# Substitutions in a nanobody against beta-ureidopropionase

The target is beta-ureidopropionase from Pseudomonadota.

Target sequence: MQCVLGIRWYDCVVTGQASHAGPTPMRLRQDALQVATRIMQEVVAIAGRSEEGRGTVGSVQVWPNSRNVVPGEVSFSIDMRNLSDALVDEMDRQLRAFIAEVEWESGLQVVLKQVSHYPAAPFDAECQQAIADAAQRLGYPARPIVSGAGHDAVYMSYLAPTGMIFIPCKDGISHNEIEYASPEHVAAGANVLLQVMLQYARPV

Starting nanobody, numbered sequentially rather than by an antibody scheme: QLQLVESGGGLVQAGGSMRLSCAASGTIDDYLFGWHRQAPGKQRELVAKIKDDKPTYDDSVKGRFTISRDNTKNTVYLQMNSLKVEDTAVYYCAALQLGVYPSHYWGQGTQVTVSS

Folding the sequences together gives this model.
């Protein structure tokens, strides 16, 4: 595994004014949802400016959430990820600049609150190479991968040179009660780990 | 902080023309500029903006109003032609600084009154 992506989470609230969809002319509306959708689209656009960028709006709540009412408030989540903390910082800057422009244009208040961040964790190149070499010597297919999820090895990477070995699971399911890896895949992963341990345990 | 001062407002007959000016207290090279207006009992609305020398207009004024900027004079203009009574409002010059800490700046406003 080459790295674990840096992650930043936000809560975003757009405040407008609820009004009835029939009698309220378009030019008089303070439509919180229309403004929120502009921000949601920009999250995806920001993520698409880099190969490994991720941008997700995973939850949305609309008030009063009625078919015939112009929304007065929209809350939604933002999850942004990238290869390095510097890249995530650039995504954050772009998001805040766009929000400032949307507020300035629309006159609607937008509150963006960062609620969490997780630093990016590059893994050690020498450990990665040792894993790849062991897999090749044992005749196993292997490739480098990037993880967008948090792992305990992220914290180990701050303390010592660190690498990770991933094995295929049934249907790609992990962290679920039906998680399964075949005995053959478990054995392959264990054999690769053993060869790397033997390499690092040799006298110098 | 950037200070903005509007001028050029006043009374004009419907069908007439007027030019608003917005003088900035400093260099405007890195700012997005716009004109907002607020009619009595109504909400402030964006009328025109200029970003990277590309203007954008609200549909109600498209083809009648022109926004421009002169960076050597640190001034932004709004040329208003074919004025209608509905254009009566207080017009505000506004700026957005897009750097690391985006900031909004507003002028005090200038009254435009279009008589029938």

Every structure and binding outcome described here is a computational prediction, not a measurement.

## Step 1: L96Y

The starting nanobody is the first template, meaning the best design so far. Its Leu96, in CDR3, packs against Ala100, Glu101 and Trp104 on a target helix. The L96Y change is predicted to hurt binding.

The variant has no reliable pose from which to read new contacts. Tyrosine is longer and more rigid than leucine, and may fit poorly against the helix. Leu96 stays.

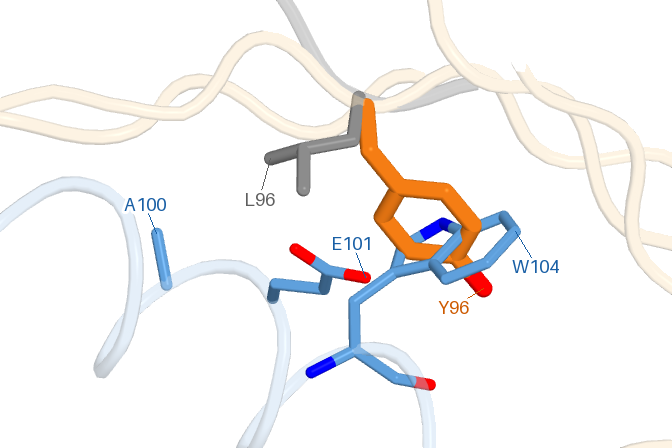
L96Y overlaid on the template's pose, with the old side chain gray, the new one orange, and target Ala100, Glu101 and Trp104 blue. Each close-up shows one of several predicted models, with close polar atoms joined by dashes; some don't hold up in repeat predictions, and the text doesn't count them.

## Step 2: G34D

Binder Gly34, in CDR1, only grazes target Trp104. The computed verdict on G34D is reduced binding.

The binder can no longer be placed with confidence. Aspartate would bring a charge close to the largely nonpolar indole ring, where it may lack both room and water. The template keeps glycine.

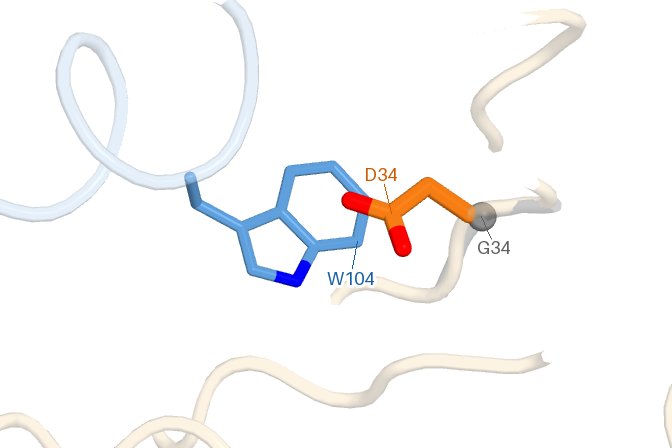
G34D overlaid on the template's pose, beside target Trp104.

## Step 3: L32F, A95R and L96Y

Binder Leu32, in CDR1, rests against target Glu101 and Trp104. In CDR3, Ala95 brushes the same tryptophan, while Leu96 meets target Ala100, Glu101 and Trp104. According to the prediction, the L32F/A95R/L96Y variant binds the target worse than the template.

No dependable pose emerges. All three side chains grow, so crowding is plausible. L96Y is unfavorable alone and could account for the loss, leaving the effect of the others unknown. None is kept.

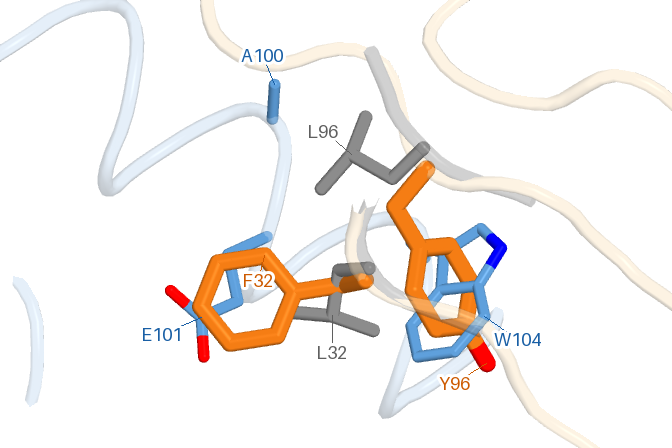
L96Y and L32F overlaid on the template's pose, with target Ala100, Glu101 and Trp104.

## Step 4: P102L

Binder Pro102, in CDR3, lies against target Ala100. With P102L, predicted binding goes down.

The leucine's contacts cannot be assigned with confidence. Proline restricts the backbone, so replacing it may loosen a loop shape that suits the helix. Pro102 remains.

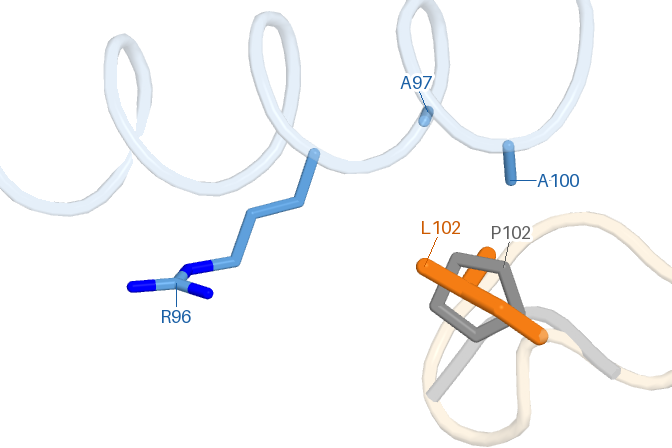
P102L with target Arg96, Ala97 and Ala100.

## Step 5: F33L, A95R and L98V

Binder Phe33 in CDR1 and Ala95 in CDR3 have marginal contact with target Trp104, and Leu98 in CDR3 just reaches target Ala97. The F33L/A95R/L98V combination is expected to leave the binder less able to bind the target.

The resulting pose is too uncertain to interpret. Arginine may be hard to accommodate in place of a small alanine, or the shorter residues at binder positions 33 and 98 may give the loops less support. These effects cannot be separated, and all three substitutions are dropped.

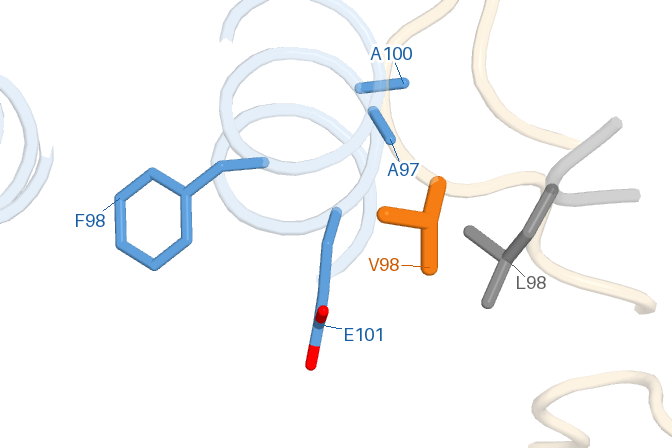
L98V overlaid on the template's pose, with target Ala97, Phe98, Ala100 and Glu101.

## Step 6: F33I and G34R

The CDR1 neighbors Phe33 and Gly34 each touch target Trp104 lightly. The prediction suggests that F33I with G34R may render the binder less potent than the template at binding the target.

Again there is no trustworthy pose. Variants with either charge at binder position 34 have now lost ground, which hints at a shortage of space, although F33I may contribute here. The template is unchanged.

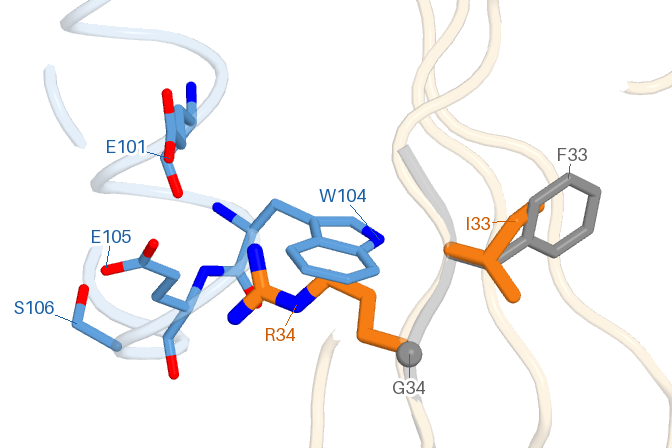
G34R and F33I overlaid on the template's pose, with target Glu101, Trp104, Glu105 and Ser106.

## Step 7: K51R, V100G and H104S

Binder Lys51, in CDR2, forms a salt bridge with target Glu101. In CDR3, Val100 has no lasting target contact, while His104 hydrogen-bonds to the backbone of target Ala100 and packs against target Glu103 and Trp104. The combined K51R/V100G/H104S change is predicted to help binding.

In the binder, Arg51 preserves the salt bridge, Gly100 stays out of steady contact, and Ser104 gives up the histidine's interactions for a faint touch on target Trp104. The contacts alone therefore do not explain the gain. Arginine's broad guanidinium group may pair better with the glutamate, or the smaller residues may let CDR3 settle more comfortably. All three enter the template.

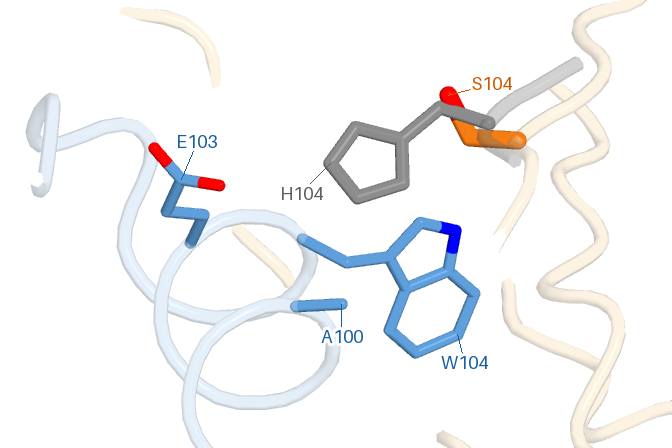
H104S with target Ala100, Glu103 and Trp104.

## Step 8: A95N

Binder Ala95, near the start of CDR3, makes only glancing contact with target Trp104. The computed verdict on A95N is greatly reduced binding.

No convincing pose remains. Both earlier variants with arginine here also fared worse, and this single substitution suggests that the position needs a small nonpolar residue, perhaps to support the base of the loop. A residue can matter while scarcely touching the target. Ala95 is retained.

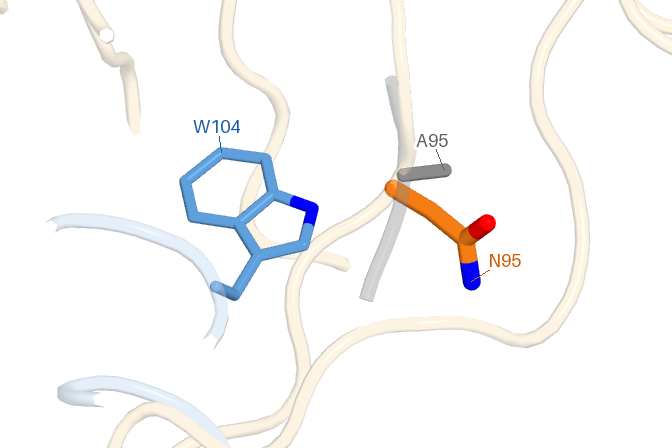
A95N overlaid on the template's pose, beside target Trp104.

## Step 9: L32I and Q97Y

Binder Leu32 packs against target Glu101 and Trp104, whereas Gln97 in CDR3 has no consistent partner on the target. According to the prediction, the L32I/Q97Y variant binds the target better than the template.

Binder Ile32 meets the same target residues as the leucine, and Tyr97 gains no steady contact. Next door, however, binder Leu98 now packs against target Ala97. Tyrosine may reposition its neighbor, or the beta-branched isoleucine may firm up CDR1, but neither substitution is tested alone. Both are carried forward.

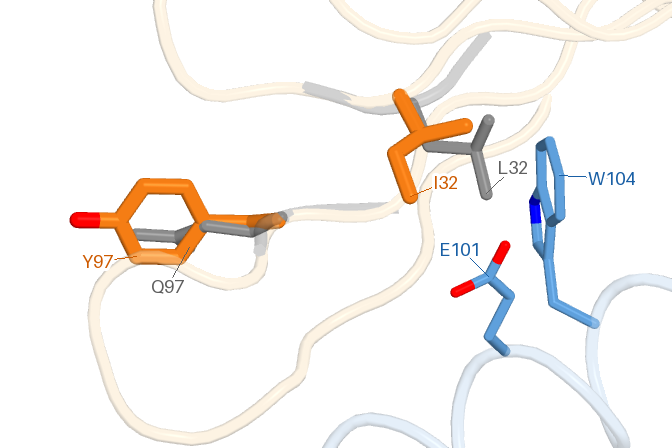
L32I and Q97Y with target Glu101 and Trp104.

## Step 10: F33M

Binder Phe33 sits at the fringe of the interface, just touching target Trp104. With F33M, predicted binding goes up.

Met33 touches that tryptophan just as lightly, so direct contact offers no explanation. A flexible, unbranched side chain may pack better within the nanobody. That would fit the losses with leucine and isoleucine here, though both came with other substitutions. Met33 joins the template.

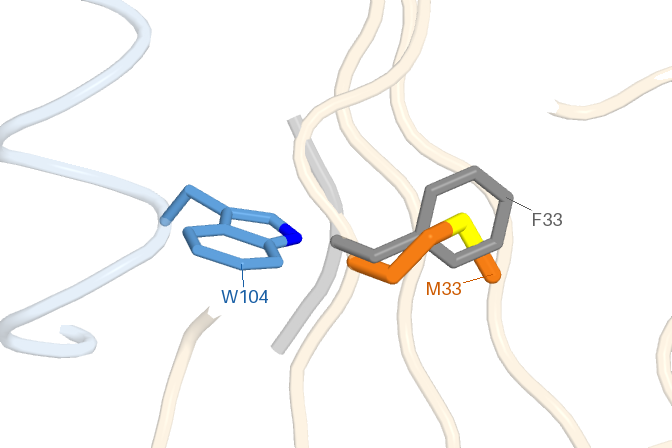
F33M beside target Trp104.

## Step 11: I32Y and L96Y

In the current template, Ile32 lies against target Trp104, and Leu96 against target Glu101 and Trp104. The I32Y/L96Y pair is expected to leave the binder far less able to bind the target.

The complex has no credible arrangement. As in step 3, aromatic rings replace both aliphatic side chains, and they probably crowd the space that the target tryptophan occupies. The share due to I32Y is unknown, and neither substitution is adopted.

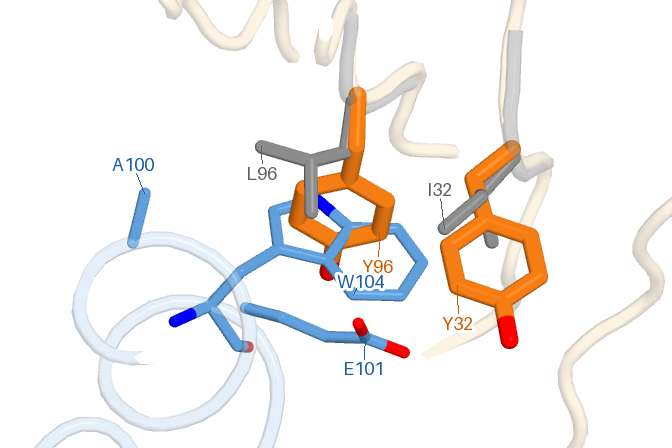
I32Y and L96Y overlaid on the template's pose, with target Ala100, Glu101 and Trp104.

## Step 12: G34A and P102L

Binder Gly34 skims target Trp104, and binder Pro102 rests on target Ala100. As modelled, G34A with P102L may render the binder much less potent than the template at binding the target.

The pose is too doubtful to give new contacts. P102L was already unfavorable in the starting design. Even a methyl group at binder position 34 may add to the penalty, but the template has changed since step 4, so the comparison does not isolate G34A. Both are discarded.

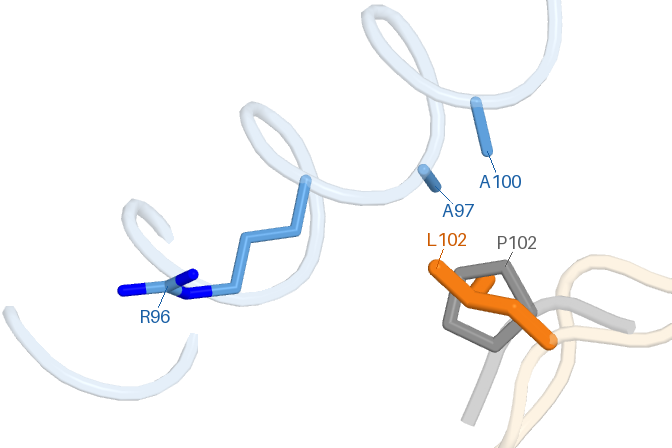
P102L near target Arg96, Ala97 and Ala100.

## Step 13: M33Y and L98Y

Binder Met33 has slight contact with target Trp104, while binder Leu98 packs against target Ala97 and Glu101. The M33Y/L98Y change is predicted to hurt binding severely.

Tyr33 still grazes the tryptophan, but Tyr98 holds no steady contact with the target. New packing of binder Ile32 against target Glu101, and of binder Lys49 against target Glu105, does not compensate. Losing the leucine's fit on the helix is a likely cause, and returning a ring to position 33 may also undo the benefit of step 10. The template stands.

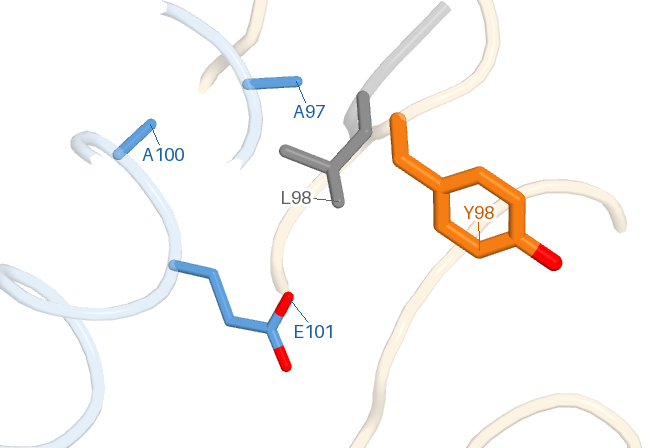
L98Y with target Ala97, Ala100 and Glu101.

## Step 14: I32M and R51N

Binder Ile32 contacts target Trp104, and binder Arg51 makes a salt bridge to target Glu101. The computed verdict on I32M with R51N is reduced binding.

Met32 packs against both target residues, but the short, neutral Asn51 loses the salt bridge and finds no replacement. The missing charge pair is the likelier cause, although a cost from methionine cannot be excluded. Ile32 and Arg51 stay.

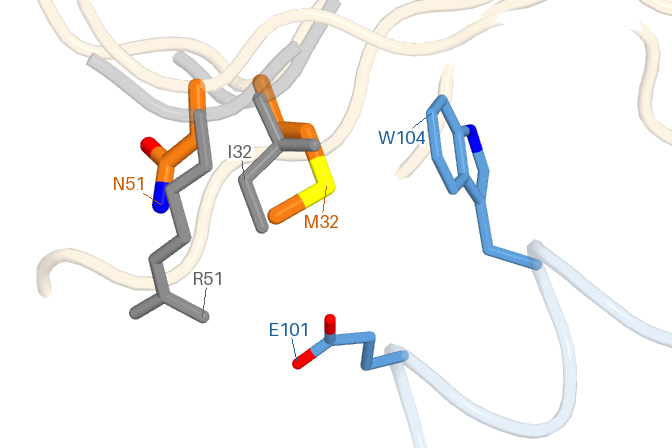
I32M and R51N with target Glu101 and Trp104.

## Step 15: Y101P

Binder Tyr101, in CDR3, makes no persistent contact with the target. According to the prediction, the Y101P variant binds the target better than the template.

Pro101 makes none either, so the benefit appears indirect. Consecutive prolines at binder positions 101 and 102 may stiffen the loop in a shape suited to the helix. The template takes Pro101.

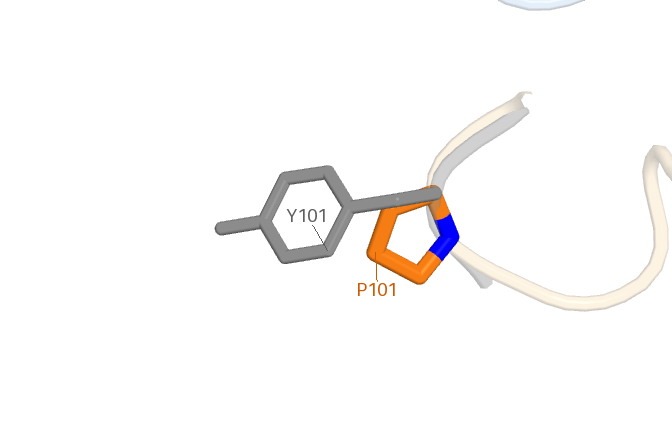
Y101P, with no target residue close enough to be drawn.

## Step 16: A94W

Binder Ala94, at the base of CDR3, packs directly against target Trp104. With A94W, predicted binding goes down sharply.

The variant cannot be positioned reliably. Alanine's methyl group probably lines the space that receives the target's indole ring, and a tryptophan on the binder would fill that space itself. Ala94 is kept.

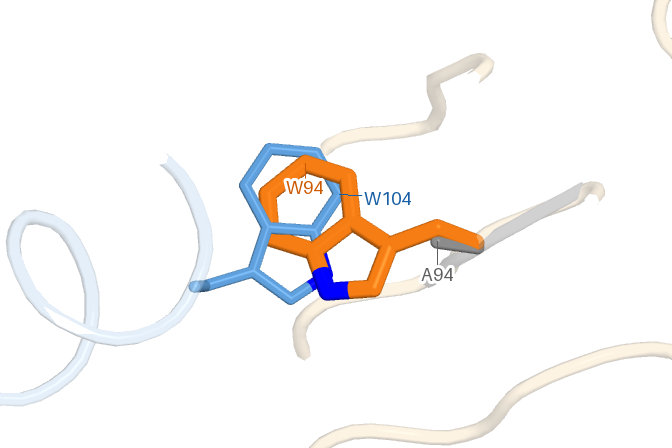
A94W overlaid on the template's pose, beside target Trp104.

## The design with L32I, F33M, K51R, Q97Y, V100G, Y101P and H104S

The best design overall is the template from step 15. It is predicted to bind far better than the starting nanobody, with moderate confidence in the modelled interface.

Final sequence: QLQLVESGGGLVQAGGSMRLSCAASGTIDDYIMGWHRQAPGKQRELVAKIRDDKPTYDDSVKGRFTISRDNTKNTVYLQMNSLKVEDTAVYYCAALYLGGPPSSYWGQGTQVTVSS

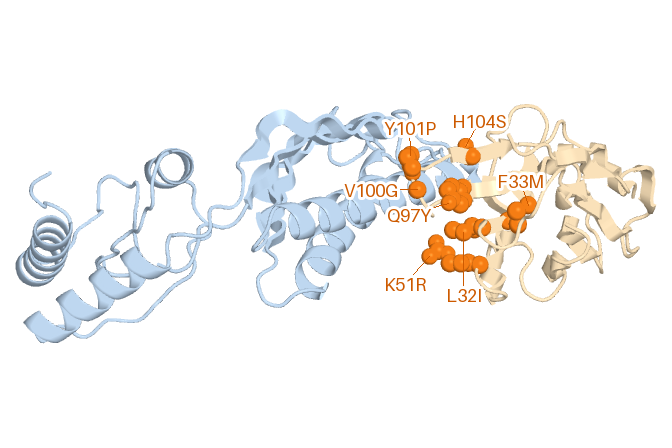
The final complex, with the target pale blue, the binder pale orange, and side chains that differ from the start as orange spheres.

## What this target wants from a binder

The predictions favor a binder that surrounds target Trp104 while leaving it room. Binder Ile32, Ala94 and Leu96 supply aliphatic packing, joined by framework His36 and Trp106, and His36 also hydrogen-bonds to the target tryptophan's backbone. Along the same helix, binder Leu98 and Pro102 cover target Ala97 and Ala100, respectively.

Positive side chains are favored opposite the helix's glutamates: binder Lys49 pairs with target Glu101 and Glu105, and binder Arg51 with target Glu101. In the framework, Leu46 lies against target Glu105, Gln43 hydrogen-bonds to target Gln30, and Lys42 meets target Leu28. That lysine also sits near the like charge of target Arg27, a possible cost that no step tests.

Behind these contacts, the predictions favor flexible Met33, small Gly34 and Ala95, and prolines at binder positions 101 and 102, probably for their effects on loop shape and packing. They disfavor tryptophan at 94, asparagine at 95, tyrosine at 96, leucine at 102 and aspartate at 34. On the weaker evidence of combined substitutions, they also argue against aromatic rings at binder positions 32 and 98, and against giving up the positive charge at 51.